# An antibody Fv against an Apple domain of human plasma kallikrein

Target sequence: CHRDIYKGVDMRGVNFNVSKVSSVEECQKRCTSNIRCQFFSYATQTFHKAEYRNNCLLKYSPGGTPTAIKVLSNVESGFSLKPC

Starting Fv: VH: EVQLVESGGGLVQPGGSLRLSCAASGFTVSDSEMNWVRQAPGKGLEWVGEITDYFGLFTTHYAESVKGRFTISRDDSKNSLYLQMNSLKTEDTAVYYCARIGSPYYDYDDPNPYEAPWGQGTTVTVSS VL: DIVMTQTPLSLSVTPGQPASISCKSSQSLLLGDGSSNFNWVLQKPGQSPQRLIYELSNRDSGVPDRFSGSGSGTDFTLKISRVEAEDVGVYYCMQDDNGVTFGQGTKLEIK

Modelled complex:
Amino acid sequence: CHRDIYKGVDMRGVNFNVSKVSSVEECQKRCTSNIRCQFFSYATQTFHKAEYRNNCLLKYSPGGTPTAIKVLSNVESGFSLKPC
Amino acid sequence: EVQLVESGGGLVQPGGSLRLSCAASGFTVSDSEMNWVRQAPGKGLEWVGEITDYFGLFTTHYAESVKGRFTISRDDSKNSLYLQMNSLKTEDTAVYYCARIGSPYYDYDDPNPYEAPWGQGTTVTVSS
Amino acid sequence: DIVMTQTPLSLSVTPGQPASISCKSSQSLLLGDGSSNFNWVLQKPGQSPQRLIYELSNRDSGVPDRFSGSGSGTDFTLKISRVEAEDVGVYYCMQDDNGVTFGQGTKLEIK
């Protein structure tokens, strides 16, 4: 299982839920609690554009892993802890 | 060697429509925050709108003066940005620029992430 | 909407003299990490606009070090330590935190 939080990257996949949370840890908890979520990306409170700040994006992909990794400042990404 | 080239400007009557194009080279439009900005004769710069693709979430925002009349879109296969202008008014007369104008974000697939290119502009004249 | 207000709107400077342009935002642009989404743009006569400074104080490539940006929160300043003839044009402040907003512009002329 992957517990690490990866800073400075957006893990691309199918976004199926977007919600505001106060921390990346809360975003990971939401992903872990959601049966569809395999990984997530979180825009921090310092993200470049105000509308995206504190967004928790829950994601999946057909292969179970991100389809691409994009370098993006003030974004933190991680995996569901369900396998843990 | 980053470049933006606008086209599609011209003379149009009030109430008419016009579609502007912006072809990009040297960077990928889909990886960038792209903007339209206009400048009426003898006036300052006025933001028209933006299109962003953060997280694969396509969003557009518009200045209040054009909201509901103008639509920004893009075609990734042609690396191009578009501005569809409907219900044109004489106050829409301006030079229209496409630009990457905001603060850079890190995208290692972009060979020039800190460049903020502007096109040469295309002129739209709305008059009877 | 965030309103950007520039002063002065016009500036006439003898070559070699310093110049200073102020910009005020209607809302704080200060982020939690101390950064600000605040920029300066120059439009030289007959040319398209070009960005000079991004994120408050970072000069774009090719911009001489006689240009410097500073500020905090709602108050921002562009300084030119020694004005040269090629610096003529209209200077705009610009925020890109929430949408994009330009100031009215400051026309710089040589005396």

Numbering runs sequentially along each chain, without an antibody scheme. Binder residues are marked heavy or light, and all others belong to the target.

The site centres on a target loop and short helix running from T46 to R53. Target F47 and Y52 join L57 and L72 in a hydrophobic patch under CDR-H2. The light chain meets target T46, H48, K49, A50 and R53, while CDR-H3 lies along target K70 to L72.

Nothing here was measured; every structure and outcome is a prediction. Each step mutates the template, meaning the best design so far, and is compared with it.

## 1. Heavy G56N and Y106V

Heavy G56 in CDR-H2 only grazes target R12 and N15, and heavy Y106 in CDR-H3 rests against target V71. The double variant's predicted grip is looser than before, so the starting Fv remains the template.

Heavy N56 hydrogen-bonds to target E51 and N55 and lies against Y52. Heavy V106 trades the V71 contact for a backbone hydrogen bond to target R12. The pose shifts, breaking the salt bridges from heavy D31 to target K70 and from heavy E50 to target K49. Those losses may outweigh the new bonds, but neither mutation can be blamed alone.

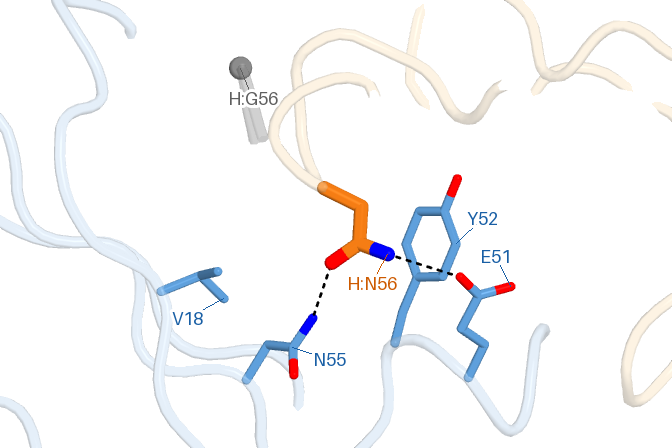
Heavy G56N near target V18, E51, Y52 and N55, with the old binder laid onto the new pose, the old side chain gray, the new one orange and target residues blue. These views use one predicted model apiece and draw its polar contacts as dashes; some don't hold up in repeat predictions, and the text doesn't count them.

## 2. Heavy S103I

Heavy S103 in CDR-H3 makes only faint contact with target H48. Introducing S103I raises the predicted affinity, and this variant becomes the template.

The isoleucine sits against target F47, H48 and L72, and heavy L57 moves from target N15 toward V18 and Y52. A branched hydrocarbon probably covers an edge of the hydrophobic patch that the small, polar serine leaves open.

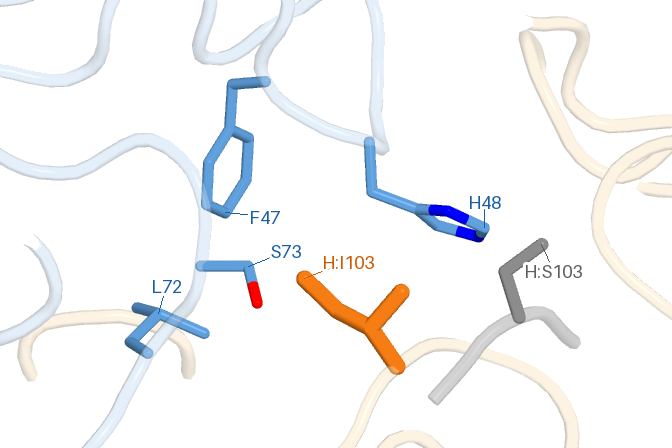
Heavy S103I with target F47, H48, L72 and S73, the old binder overlaid on the new pose.

## 3. Light L31Y

Light L31 in CDR-L1 brushes target T46 and R53. The L31Y variant brings no predicted gain or loss, and the template keeps leucine.

The tyrosine lies against target R53, but the backbone hydrogen bond between light D97 and target A50 disappears. The two changes may offset each other.

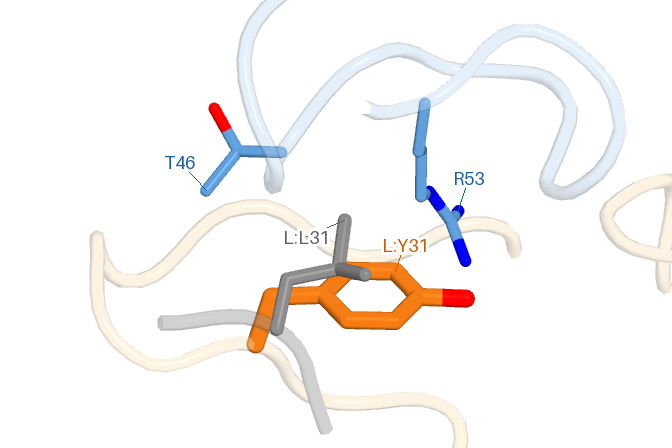
Light L31Y beside target T46 and R53.

## 4. Heavy E50Q

Heavy E50 in CDR-H2 forms a salt bridge with target K49, although it also sits near the like charge of target E51. Grafting E50Q onto the template greatly loosens its modelled grip, and the mutation is dropped.

The glutamine finds no steady contact, the pose shifts, and heavy D31 pairs with target R12 in place of K70. Glutamine has nearly the shape of glutamate, so the missing charge is the likely cause. Attraction to K49 appears to matter more than repulsion from E51.

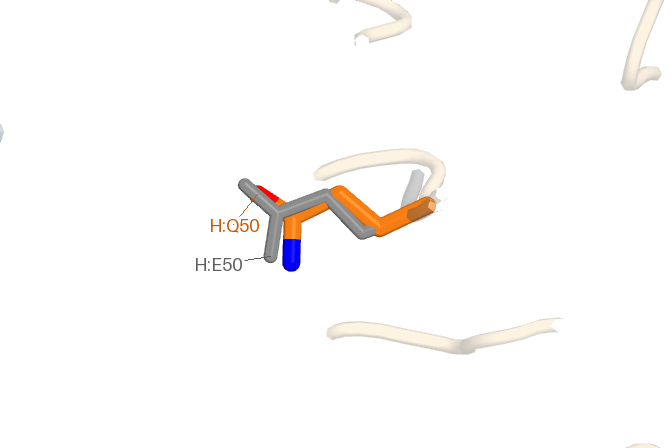
Heavy E50Q, with the old binder overlaid on the new pose and no target residue near enough to draw.

## 5. Light N37L

Light N37 in CDR-L1 lies against target H48 and hydrogen-bonds to both its backbone and its side chain. N37L is probably a loss for predicted binding and is not kept.

Leucine still touches the histidine but makes neither hydrogen bond. The two side chains are similar in size, which suggests that the polar amide is the useful feature.

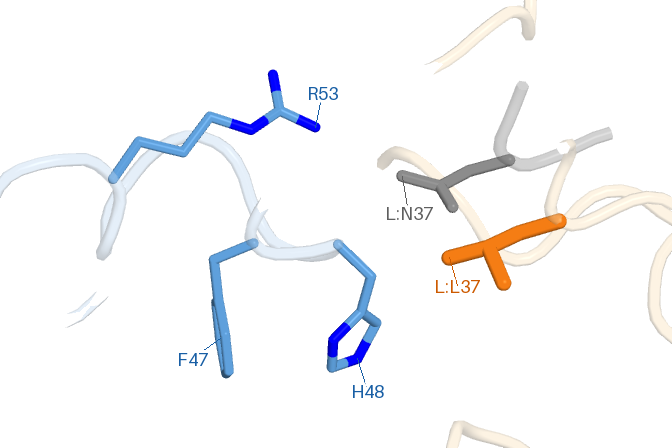
Light N37L with target F47, H48 and R53.

## 6. Light D96S

Light D96 in CDR-L3 hydrogen-bonds to target H48 and makes backbone hydrogen bonds with H48 and K49. D96S gives a far worse binder in the prediction, so the aspartate stays.

Serine preserves all of these bonds, so the local contacts do not explain the result. Elsewhere, heavy T59 loses its hydrogen bond to target Y52, and heavy Y105 its bond to target R12. A negative charge near H48 and K49 may help in a way that a neutral hydroxyl cannot.

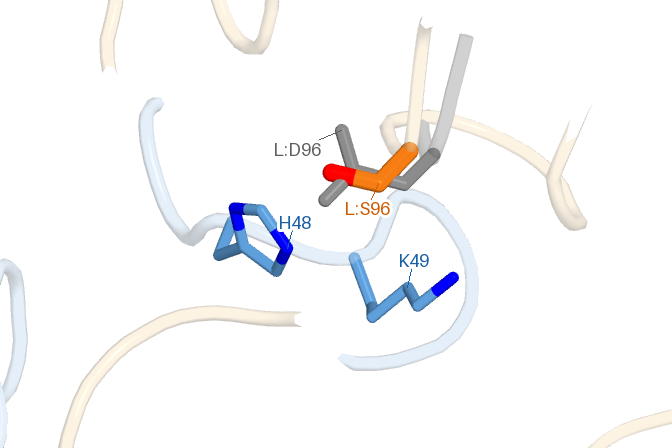
Light D96S beside target H48 and K49.

## 7. Heavy E50L

Heavy E50, the salt-bridge partner of target K49, now becomes leucine. The E50L variant's computed grip is much looser than before, and the template is unchanged.

Like glutamine, leucine holds no steady target contact, and heavy T52 again loses its hydrogen bond to target Y52. With a polar and a hydrophobic replacement both faring badly, the position most likely needs its negative charge.

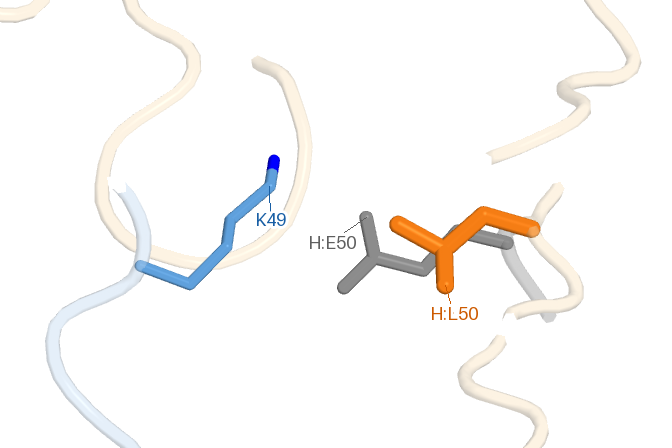
Heavy E50L near target K49.

## 8. Light D97S

Light D97 in CDR-L3 has a salt bridge with target R53 and a backbone-to-backbone hydrogen bond with target A50. Introducing D97S probably lowers the predicted affinity, and it is set aside.

The backbone bond survives, while the salt bridge becomes an ordinary hydrogen bond. A neutral hydroxyl is plausibly a weaker partner for arginine than a carboxylate is.

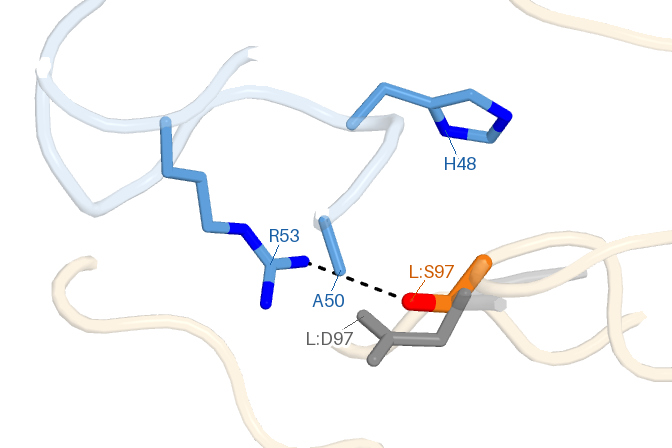
Light D97S with target H48, A50 and R53.

## 9. Heavy L57I

Heavy L57 in CDR-H2 nestles against target V18, Y52 and L57, with a backbone hydrogen bond to Y52. The L57I variant shows neither gain nor loss in modelled binding, and leucine is retained.

Isoleucine only skims target N15, Y52 and L57. Since the thinner contact has no clear cost, close packing here probably contributes little.

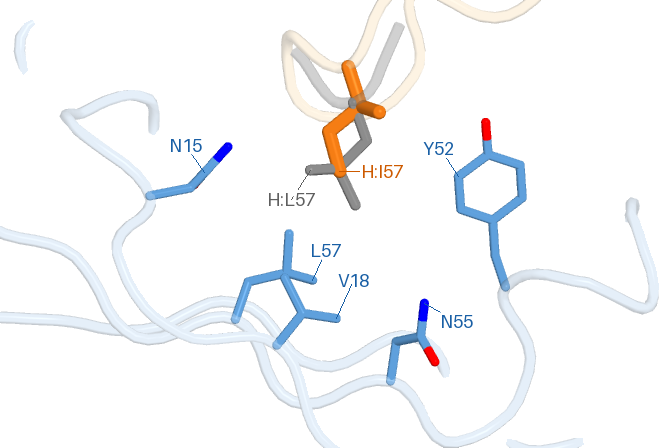
Heavy L57I among target N15, V18, Y52, N55 and L57.

## 10. Light D97E

Light D97, which pairs with target R53 and bonds to the A50 backbone, is lengthened by one methylene. Grafting D97E onto the template leaves its predicted grip unchanged, so the template stays as it is.

Glutamate keeps both interactions. Together with step 8, this suggests that charge matters more here than side-chain length.

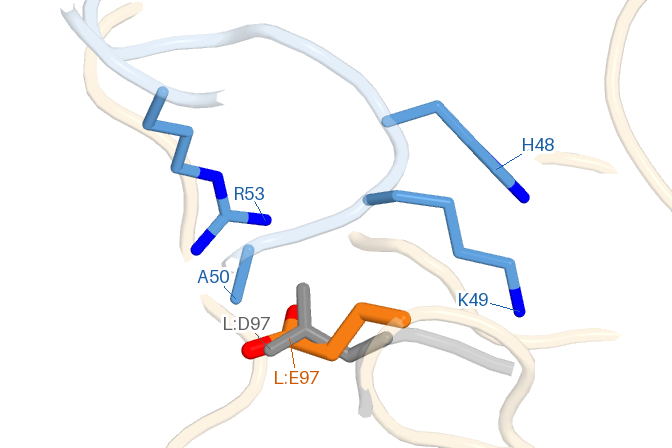
Light D97E with target H48, K49, A50 and R53.

## 11. Light D33N and D97E

Light D33 in CDR-L1 rests on target T46, and light D97 engages target A50 and R53. The D33N and D97E pair is predicted to be binding-neutral and is not adopted at this step.

Both new residues reproduce the old contacts. Elsewhere, CDR-H3 gains contacts with target V71 and S73 and loses one with K70, while CDR-H2 loses contacts with target V18 and S41. These small changes may balance out.

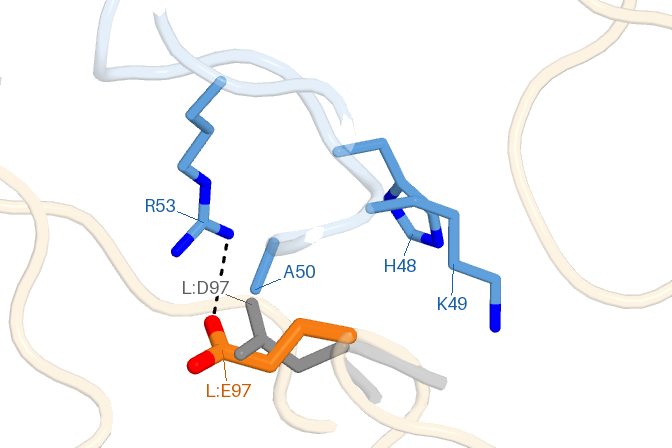
Light D97E in the double variant, with target H48, K49, A50 and R53.

## 12. Light G99T

Light G99 in CDR-L3 makes a backbone hydrogen bond to target K49. G99T gives a better predicted binder, which becomes the template and carries heavy S103I with it.

Threonine keeps that bond and adds no target contact, so the interface offers no direct explanation. One possibility is that replacing a flexible glycine with a β-branched residue steadies the loop beside K49.

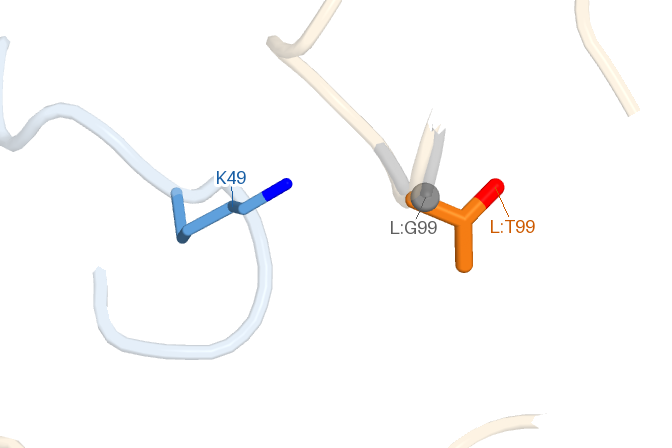
Light G99T beside target K49.

## 13. Light D33N and D97E alongside light T99

The pair from step 11 goes onto the new template, where light D33 still touches target T46 and light D97 still holds target A50 and R53. This variant's predicted grip is slightly tighter than before, and both mutations are carried forward.

The contacts are unchanged and do not account for the small gain. The pair is neutral alongside light G99, so its effect may depend on the surrounding loops. This step cannot divide the credit between the two mutations.

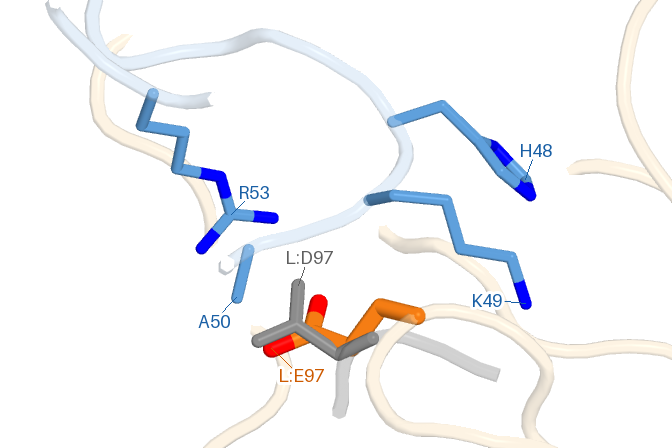
Light D97E in this step's variant, with target H48, K49, A50 and R53.

## 14. Light N33D

Light N33, lying against target T46, reverts to aspartate while light E97 stays. Introducing N33D lowers the computed affinity, so the template keeps asparagine.

Aspartate touches T46 too, but heavy T52 loses its hydrogen bond to target Y52, and heavy F55 its contact with target S41. The reversion isolates light position 33 and suggests that the neutral amide contributes to the gain in step 13. Its own contacts do not show why, and steps 10 and 11 reveal no such preference with light G99.

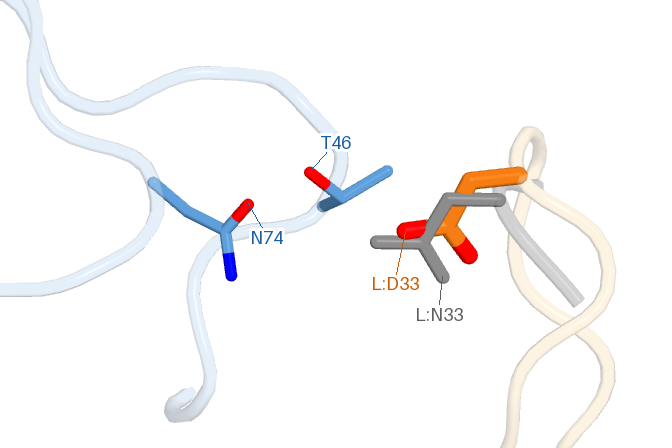
Light N33D near target T46 and N74.

## The best design and what the target favors

The best design comes from step 13 and carries heavy S103I with light D33N, D97E and G99T. It is predicted to bind far better than the starting Fv, and its interface is modelled with confidence.

Final Fv: VH: EVQLVESGGGLVQPGGSLRLSCAASGFTVSDSEMNWVRQAPGKGLEWVGEITDYFGLFTTHYAESVKGRFTISRDDSKNSLYLQMNSLKTEDTAVYYCARIGIPYYDYDDPNPYEAPWGQGTTVTVSS VL: DIVMTQTPLSLSVTPGQPASISCKSSQSLLLGNGSSNFNWVLQKPGQSPQRLIYELSNRDSGVPDRFSGSGSGTDFTLKISRVEAEDVGVYYCMQDENTVTFGQGTKLEIK

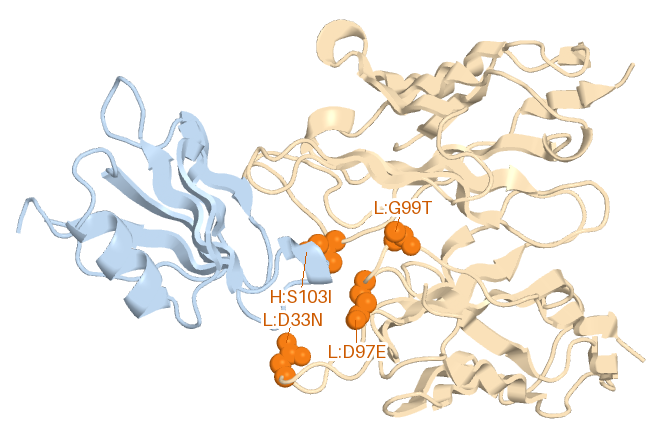
The whole final complex, with the target pale blue, the binder pale orange and side chains that differ from the start as orange spheres.

The predictions most strongly favor acidic side chains around target H48 and K49, namely glutamate at heavy 50 and aspartate at light 96. Target R53 probably prefers an acid at light 97, where either length serves, and target H48 probably prefers a hydrogen-bonding amide at light 37.

On the hydrophobic patch, they favor isoleucine over serine at heavy 103. The aromatic heavy Y54 and F55 cover much of this patch in the models, though neither is varied. Threonine is favored over glycine at light 99 and, in its company, asparagine over aspartate at light 33. Light 31 tolerates tyrosine and heavy 57 tolerates isoleucine, without benefit.

The main changes to avoid are neutralizing heavy E50 or light D96, combining heavy G56N with Y106V, and probably removing the amide at light 37 or the charge at light 97.